# A minibinder against a HigA2-like helix-turn-helix protein

A glutamate stood out among the nonpolar side chains of one helix in the target, a bacterial HigA2-like helix-turn-helix domain-containing protein. A 90-residue minibinder met this surface with two helices. All complexes described here were computer models, and the outcomes were predicted from them rather than measured.

Target sequence: MLALAHKIQEAIDRGVVQDQAEAARRLGVSRARLTQLLDLTLLAPGIQEELLFLEAVGGVEGVSERAVRPVVKHERWEEQRLEWTRIKR

Starting binder: SSRELDEFDKELIKEVLEFLKEKKKVYEELIKEIKEEGPGEKAEELVEAVRIFLAELVRISLMTLRRRLLKQGLSPEDVAEIVEAVEAAV

That glutamate, target Glu49, touched both binder helices. The first helix also reached target Pro45, Trp77 and Arg81, and the second reached His6, Glu10, Leu42 and Leu52. Each trial applied several swaps to the reference, meaning the best design so far, initially the starting binder.

## Trial 1: p.Glu11Met/p.Glu15Trp

In the first helix, binder Glu11 grazed target Arg76, while binder Glu15 lay against target Trp77 and formed a salt bridge with Arg81. With both made hydrophobic, predicted binding was greatly reduced, and the swaps were dropped. No reliable arrangement of the complex emerged, so the lost charge pairing and added bulk were only possible causes.

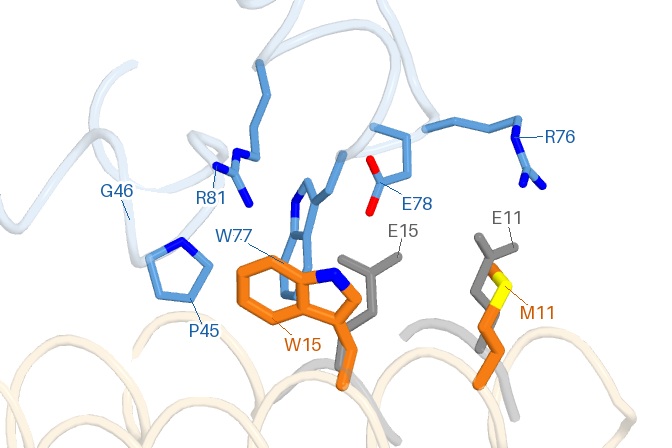
Binder p.Glu15Trp/p.Glu11Met, with old side chains in gray and new ones in orange, beside target Pro45, Gly46, Arg76, Trp77, Glu78 and Arg81 in blue. Throughout, dashed lines are the polar contacts of just the one model drawn; the discussion ignores those that don't recur across predictions.

## Trial 2: p.Glu15Gln/p.Lys23Asn/p.Tyr27His/p.Glu56Trp

Binder Lys23 and Tyr27 held target Glu49 by a salt bridge and a hydrogen bond, respectively. Binder Glu15 paired with target Arg81, and binder Glu56 touched target Leu52. Predicted affinity was lower after the swaps, and the reference stood. Gln15 hydrogen-bonded to target Glu78 and Arg81, and Trp56 covered target Ala3 and Leu52, but the shorter Asn23 and His27 scarcely reached Glu49. That loss plausibly outweighed the gains.

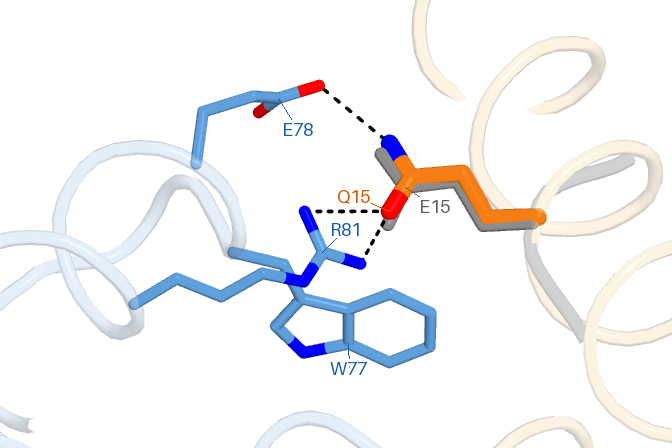
Binder p.Glu15Gln with target Trp77, Glu78 and Arg81.

## Trial 3: p.Tyr27Ala/p.Met63Glu

Binder Tyr27 offered its hydroxyl to target Glu49, and Met63, in the binder's second helix, rested on target His6 and Glu10. The pair of swaps was predicted to be harmful and was discarded. Ala27 made no lasting contact, and Glu63 brought a negative charge near target Asp13. Either the missing hydrogen bond or repulsion could have been responsible.

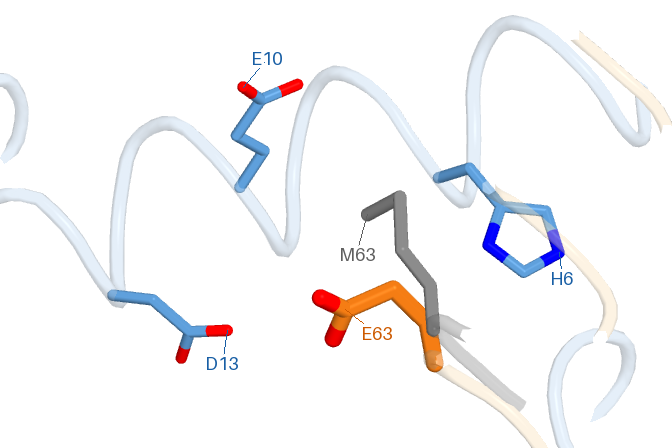
Binder p.Met63Glu with target His6, Glu10 and Asp13.

## Trial 4: p.Glu15Arg/p.Tyr27Glu/p.Glu56Met/p.Ile60Met

Binder Glu15 and Tyr27 made polar links to target Arg81 and Glu49, while binder Glu56 and Ile60 touched target Leu52 and His6. Predicted binding was reduced, leaving the reference in place. The binder could not be positioned with confidence, although putting like charges opposite Arg81 and Glu49 was a likely liability.

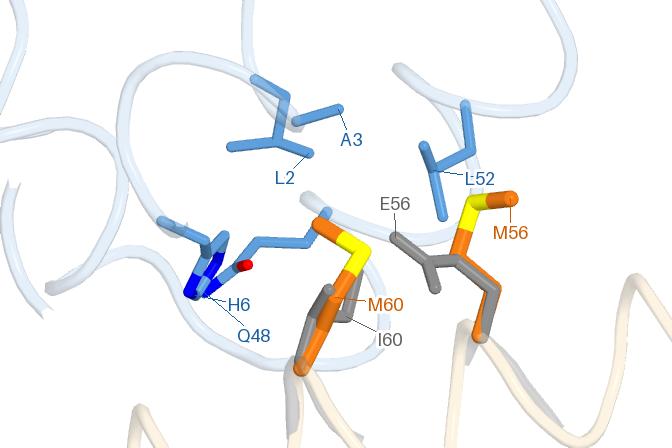
Binder p.Ile60Met/p.Glu56Met with target Leu2, Ala3, His6, Gln48 and Leu52.

## Trial 5: p.Ser1Met/p.Lys14Glu/p.Leu30Ile/p.Leu54Arg

Binder Ser1 at the chain's start, Lys14 and Leu30 in the first helix, and Leu54 in the second had no persistent target partners. Predicted binding was essentially unchanged, and the swaps were not kept. The replacements also stayed clear of the target, which probably explained why even a charge reversal mattered little.

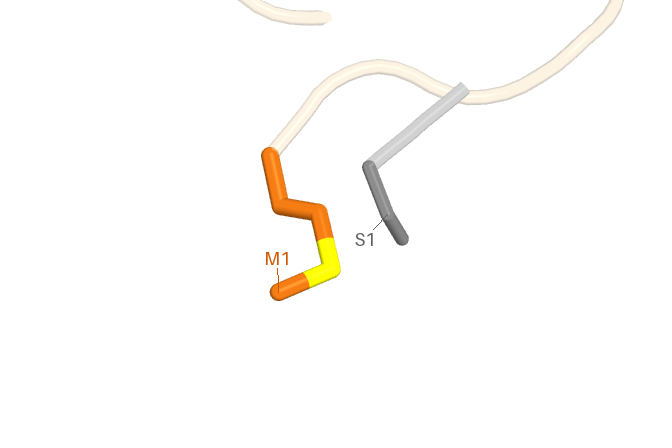
Binder p.Ser1Met, with no target residue near enough to draw.

## Trial 6: p.Met63Arg/p.Arg66Ile

Binder Met63 lay over target His6 and Glu10, and binder Arg66 formed a salt bridge with target Asp13. The change was predicted to be harmless, but did not displace the reference. Ile66 lost touch with the target, whereas Arg63 paired with both Glu10 and Asp13 and leaned on target His6 and Gln9. One arginine appeared to compensate for the other.

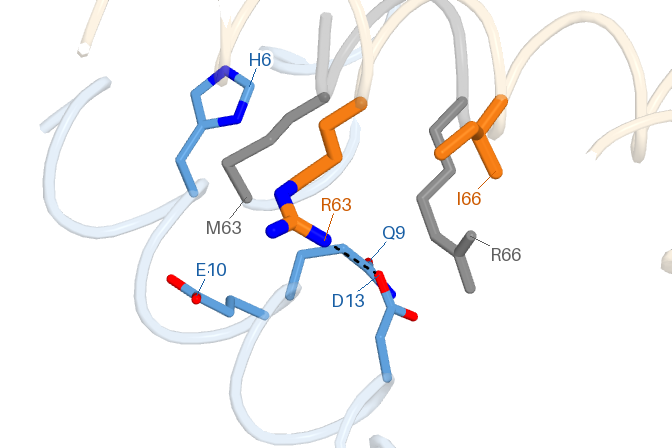
Binder p.Met63Arg/p.Arg66Ile with target His6, Gln9, Glu10 and Asp13.

## Trial 7: p.Val16Phe/p.Phe53Val/p.Ile60Asn/p.Met63Ser

Binder Val16 touched target Trp77, and binder Phe53 covered target Glu49, Leu52 and the target's own Phe53. Binder Ile60 and Met63 both met target His6. Predicted affinity was much lower, and the set was rejected. The modeled placement was too uncertain to interpret, but crowding at Trp77 or lost packing along the second helix could have contributed.

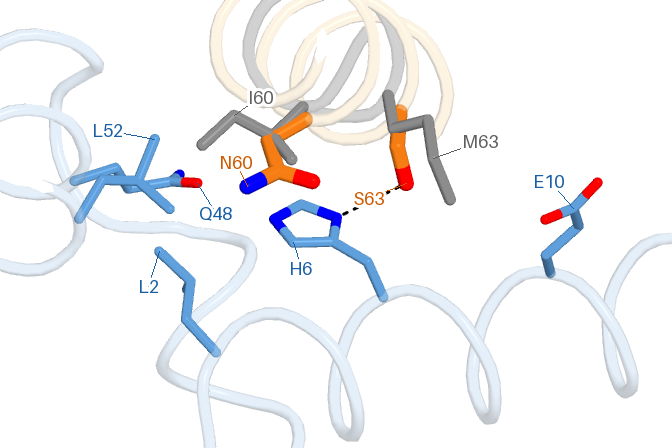
Binder p.Ile60Asn/p.Met63Ser with target Leu2, His6, Glu10, Gln48 and Leu52.

## Trial 8: p.Phe8Gln/p.Arg68Leu

Binder Phe8 leaned on target Arg76. Binder Arg68 lay against target Leu42 and Trp77 and hydrogen-bonded to the Glu75 backbone. The swaps left predicted binding about the same and were not adopted. Gln8 had no stable partner, while Leu68 preserved the packing without the hydrogen bond, suggesting that both lost contacts were dispensable here.

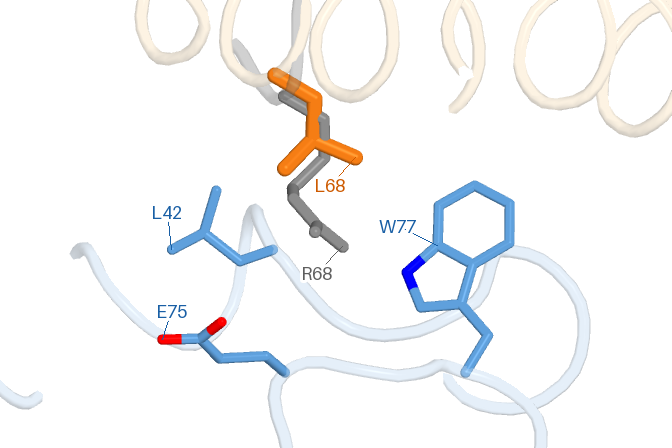
Binder p.Arg68Leu with target Leu42, Glu75 and Trp77.

## Trial 9: p.Glu56Thr/p.Arg59Lys

In the second helix, binder Glu56 sat against target Leu52, and binder Arg59 paired with target Glu10. Predicted binding was improved, and this design became the reference. Thr56 still touched Leu52, while Lys59 had no consistent contact. The contacts did not explain the gain, though a small, uncharged residue may have suited the leucine better than a carboxylate.

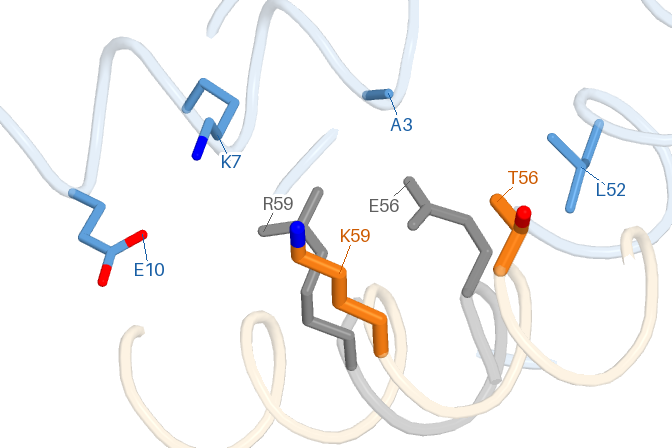
Binder p.Glu56Thr/p.Arg59Lys with target Ala3, Lys7, Glu10 and Leu52.

## Trial 10: p.Phe19Trp/p.Ile60Met

Phe19, in the binder's first helix, spread across target Pro45, Gly46 and Glu49, and binder Ile60 touched target Leu2 and His6. The variant had lower predicted affinity and was set aside. Both replacements retained those partners, and Met60 added target Leu52. Farther away, binder Phe8 left target Glu75, and binder Glu11 lost a salt bridge to target Arg76, perhaps reflecting a shift in how the binder sat.

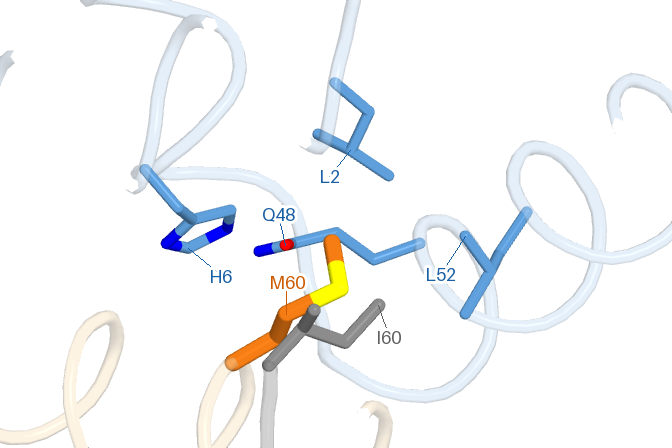
Binder p.Ile60Met with target Leu2, His6, Gln48 and Leu52.

## Trial 11: p.Phe19Asp/p.Met63Arg

Binder Phe19 covered target Pro45, Gly46 and Glu49, while binder Met63 met target His6 and Glu10. These swaps were predicted to be very harmful and were dropped. Arg63 bonded to both His6 and Glu10, but Asp19 only brushed Pro45. Because Arg63 had been tolerated in trial 6, the likelier cause was exchanging an aromatic ring for a short acid near Glu49.

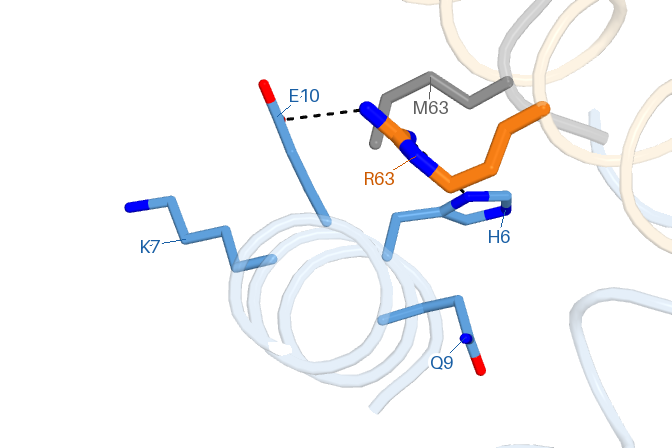
Binder p.Met63Arg with target His6, Lys7, Gln9 and Glu10.

## Trial 12: p.Phe19His/p.Tyr27Asn

Binder Phe19 and Tyr27 both engaged target Glu49, one by packing and the other by a hydrogen bond. Replacing them sharply reduced predicted binding, and the reference remained. His19 touched only target Pro45, and Asn27 had no regular partner. The simultaneous withdrawal from Glu49 probably accounted for much of the decline.

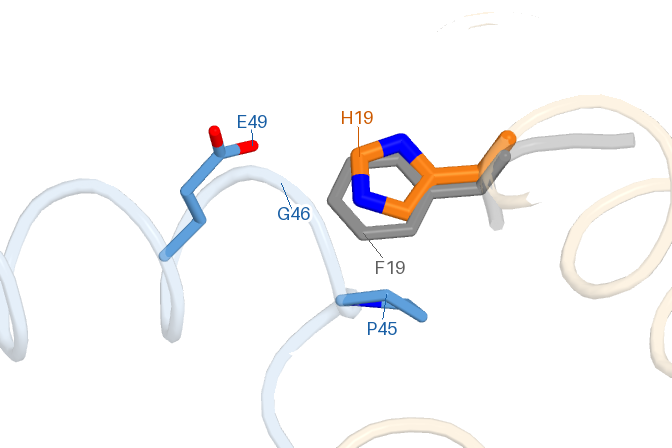
Binder p.Phe19His with target Pro45, Gly46 and Glu49.

## Trial 13: p.Lys23Arg/p.Thr56Ile

Binder Lys23 lay along target Glu49 as well as pairing with its charge, and binder Thr56 touched target Leu52. Predicted affinity was lower, so neither swap was retained. Arg23 kept the salt bridge but lost the packing, and Ile56 still met Leu52. Lysine may have fitted better, although a cost from the larger isoleucine could not be excluded.

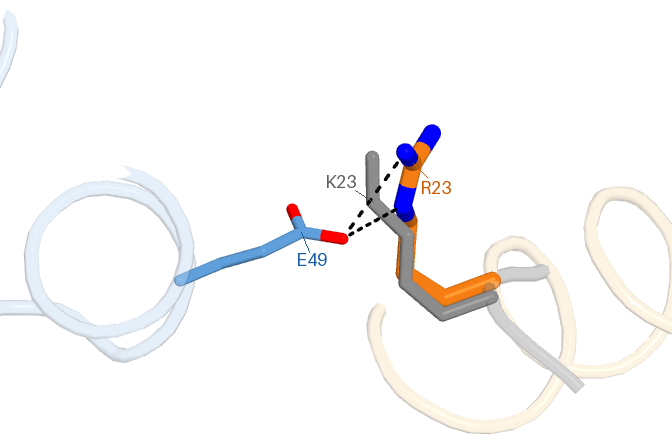
Binder p.Lys23Arg with target Glu49.

## Trial 14: p.Leu12Gln/p.Ile60His

Binder Leu12 rested on target Trp77, and binder Ile60 on target Leu2 and His6. Together the swaps were predicted to be helpful, and both entered the reference. Gln12 stayed against Trp77, while His60 met target Ala3 and His6. Binder Lys59 gained a salt bridge to target Glu10, and binder Thr64 a hydrogen bond to the backbone of target Thr41. The second helix may have settled more favorably, but neither swap could be credited alone.

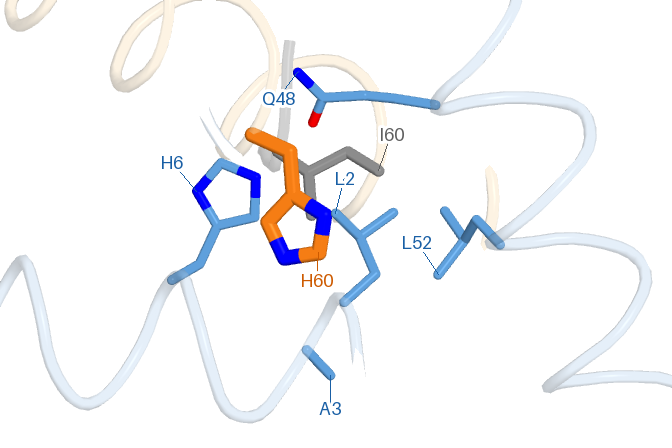
Binder p.Ile60His with target Leu2, Ala3, His6, Gln48 and Leu52.

## Trial 15: p.Met63Leu/p.Arg68Glu

Binder Met63 touched target His6 and Glu10. Binder Arg68 hydrogen-bonded to the target backbone at Leu42 and Glu75 and lay against Leu42 and Trp77. Predicted binding was reduced, and the pair was discarded. Leu63 kept only His6, and Glu68 kept the packing without the hydrogen bonds. Since leucine had been tolerated at binder position 68, negative charge near backbone carbonyls was a plausible cost, as was the lost Glu10 contact.

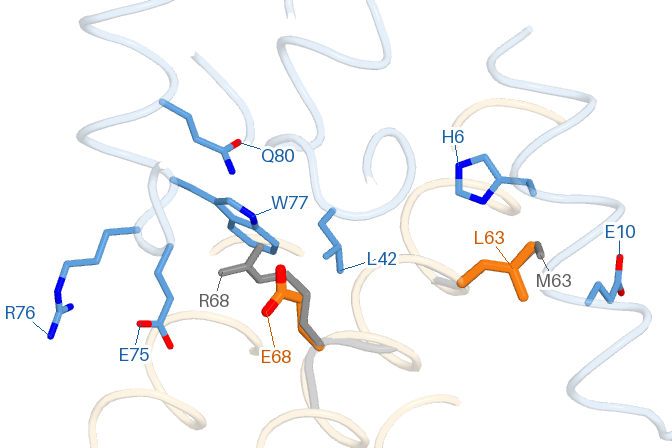
Binder p.Arg68Glu/p.Met63Leu with target residues including His6, Glu10, Leu42, Glu75 and Trp77.

## Trial 16: p.Asp9Glu/p.Leu57Asn/p.Ser61Thr/p.Met63Asn

Binder Asp9 had no lasting target contact. In the binder's second helix, Leu57 touched target Glu49, Ser61 skimmed target Pro45, and Met63 met target His6 and Glu10. Predicted affinity was higher, and all four swaps were carried forward. Glu9 remained unengaged, Asn57 stayed against Glu49, Thr61 settled onto Pro45, and Asn63 hydrogen-bonded to Glu10. Threonine's added methyl group and the new bond may have outweighed losses elsewhere, including the salt bridge from binder Glu11 to target Arg76.

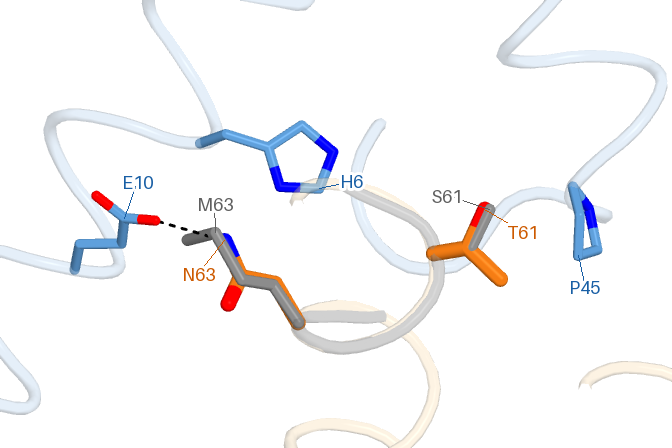
Binder p.Met63Asn/p.Ser61Thr with target His6, Glu10 and Pro45.

## Trial 17: p.Tyr27Ile/p.Asn57Phe/p.Thr64Ser/p.Arg68Ile

Binder Tyr27 and Asn57 contacted target Glu49. Binder Thr64 hydrogen-bonded to target Gln48 and the Thr41 backbone, and binder Arg68 to the target backbone at Leu42 and Glu75. The combination was predicted to be strongly harmful and was rejected. No dependable model showed the new contacts, but hydrophobic side chains may have left the Glu49 carboxylate short of polar partners.

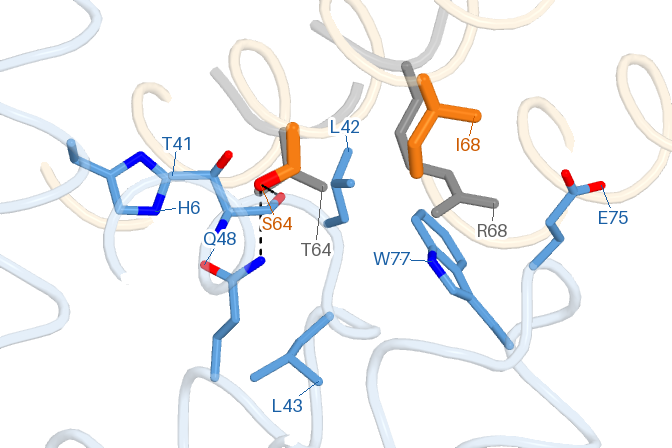
Binder p.Thr64Ser/p.Arg68Ile with target residues including Thr41, Leu42, Gln48, Glu75 and Trp77.

## Trial 18: p.Glu15Leu/p.Phe53His

Binder Glu15 engaged target Trp77 and Arg81, and binder Phe53 spanned target Glu49, Leu52 and Phe53. Predicted affinity was far lower, and the reference stood. Leu15 kept Trp77 but could not form the salt bridge, and His53 touched only Leu52. Either loss could have mattered, and new bonds from binder Glu11 to target Arg76 and binder Asn57 to target Glu49 apparently failed to compensate.

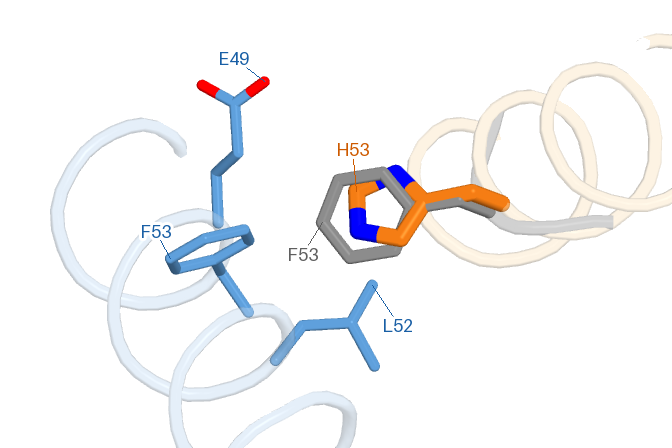
Binder p.Phe53His with target Glu49, Leu52 and Phe53.

## The final design

The best design came from trial 16 and carried p.Asp9Glu/p.Leu12Gln/p.Glu56Thr/p.Leu57Asn/p.Arg59Lys/p.Ile60His/p.Ser61Thr/p.Met63Asn. Its predicted binding was greatly improved over the start, and its interface was modeled with confidence.

Final binder: SSRELDEFEKEQIKEVLEFLKEKKKVYEELIKEIKEEGPGEKAEELVEAVRIFLATNVKHTLNTLRRRLLKQGLSPEDVAEIVEAVEAAV

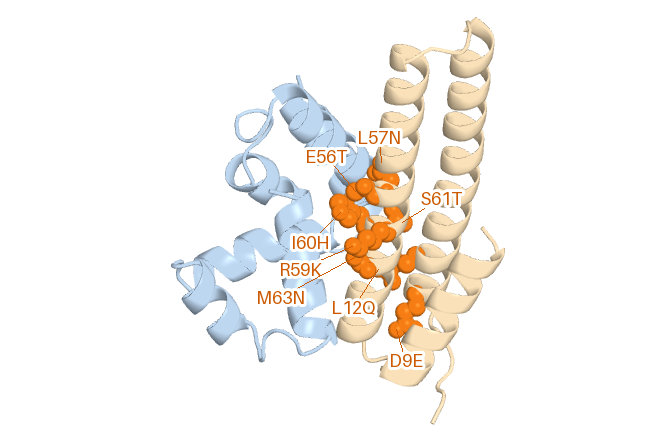
The whole final complex, with the target in pale blue, the binder in pale orange and side chains that differ from the start as orange spheres.

## What the predictions favored

No swap was tested alone, so each preference was an inference. Around target Glu49, the predictions favored polar partners, binder Lys23 and Tyr27, together with two phenyl rings: binder Phe19 over target Pro45 and Gly46, and binder Phe53 against target Leu52 and Phe53. Beside target Trp77, they favored an acid at binder position 15 to pair with target Arg81, with binder Gln12 and Val16 providing packing.

The second helix offered room for gains, mostly with modestly sized polar side chains. Binder Thr56, Asn57, His60, Thr61 and Asn63 met target Leu52, Glu49, His6, Pro45 and Glu10, respectively. Binder Thr64, Arg67 and Arg68 bonded to the target backbone, although leucine was tolerated at position 68.

The predictions argued against replacing binder Glu15, Phe19, Lys23, Tyr27 or Phe53, since every trial that did so reduced predicted binding. They also disfavored designs with acids at binder positions 19, 27, 63 or 68, where the target presented carboxylates or backbone carbonyls.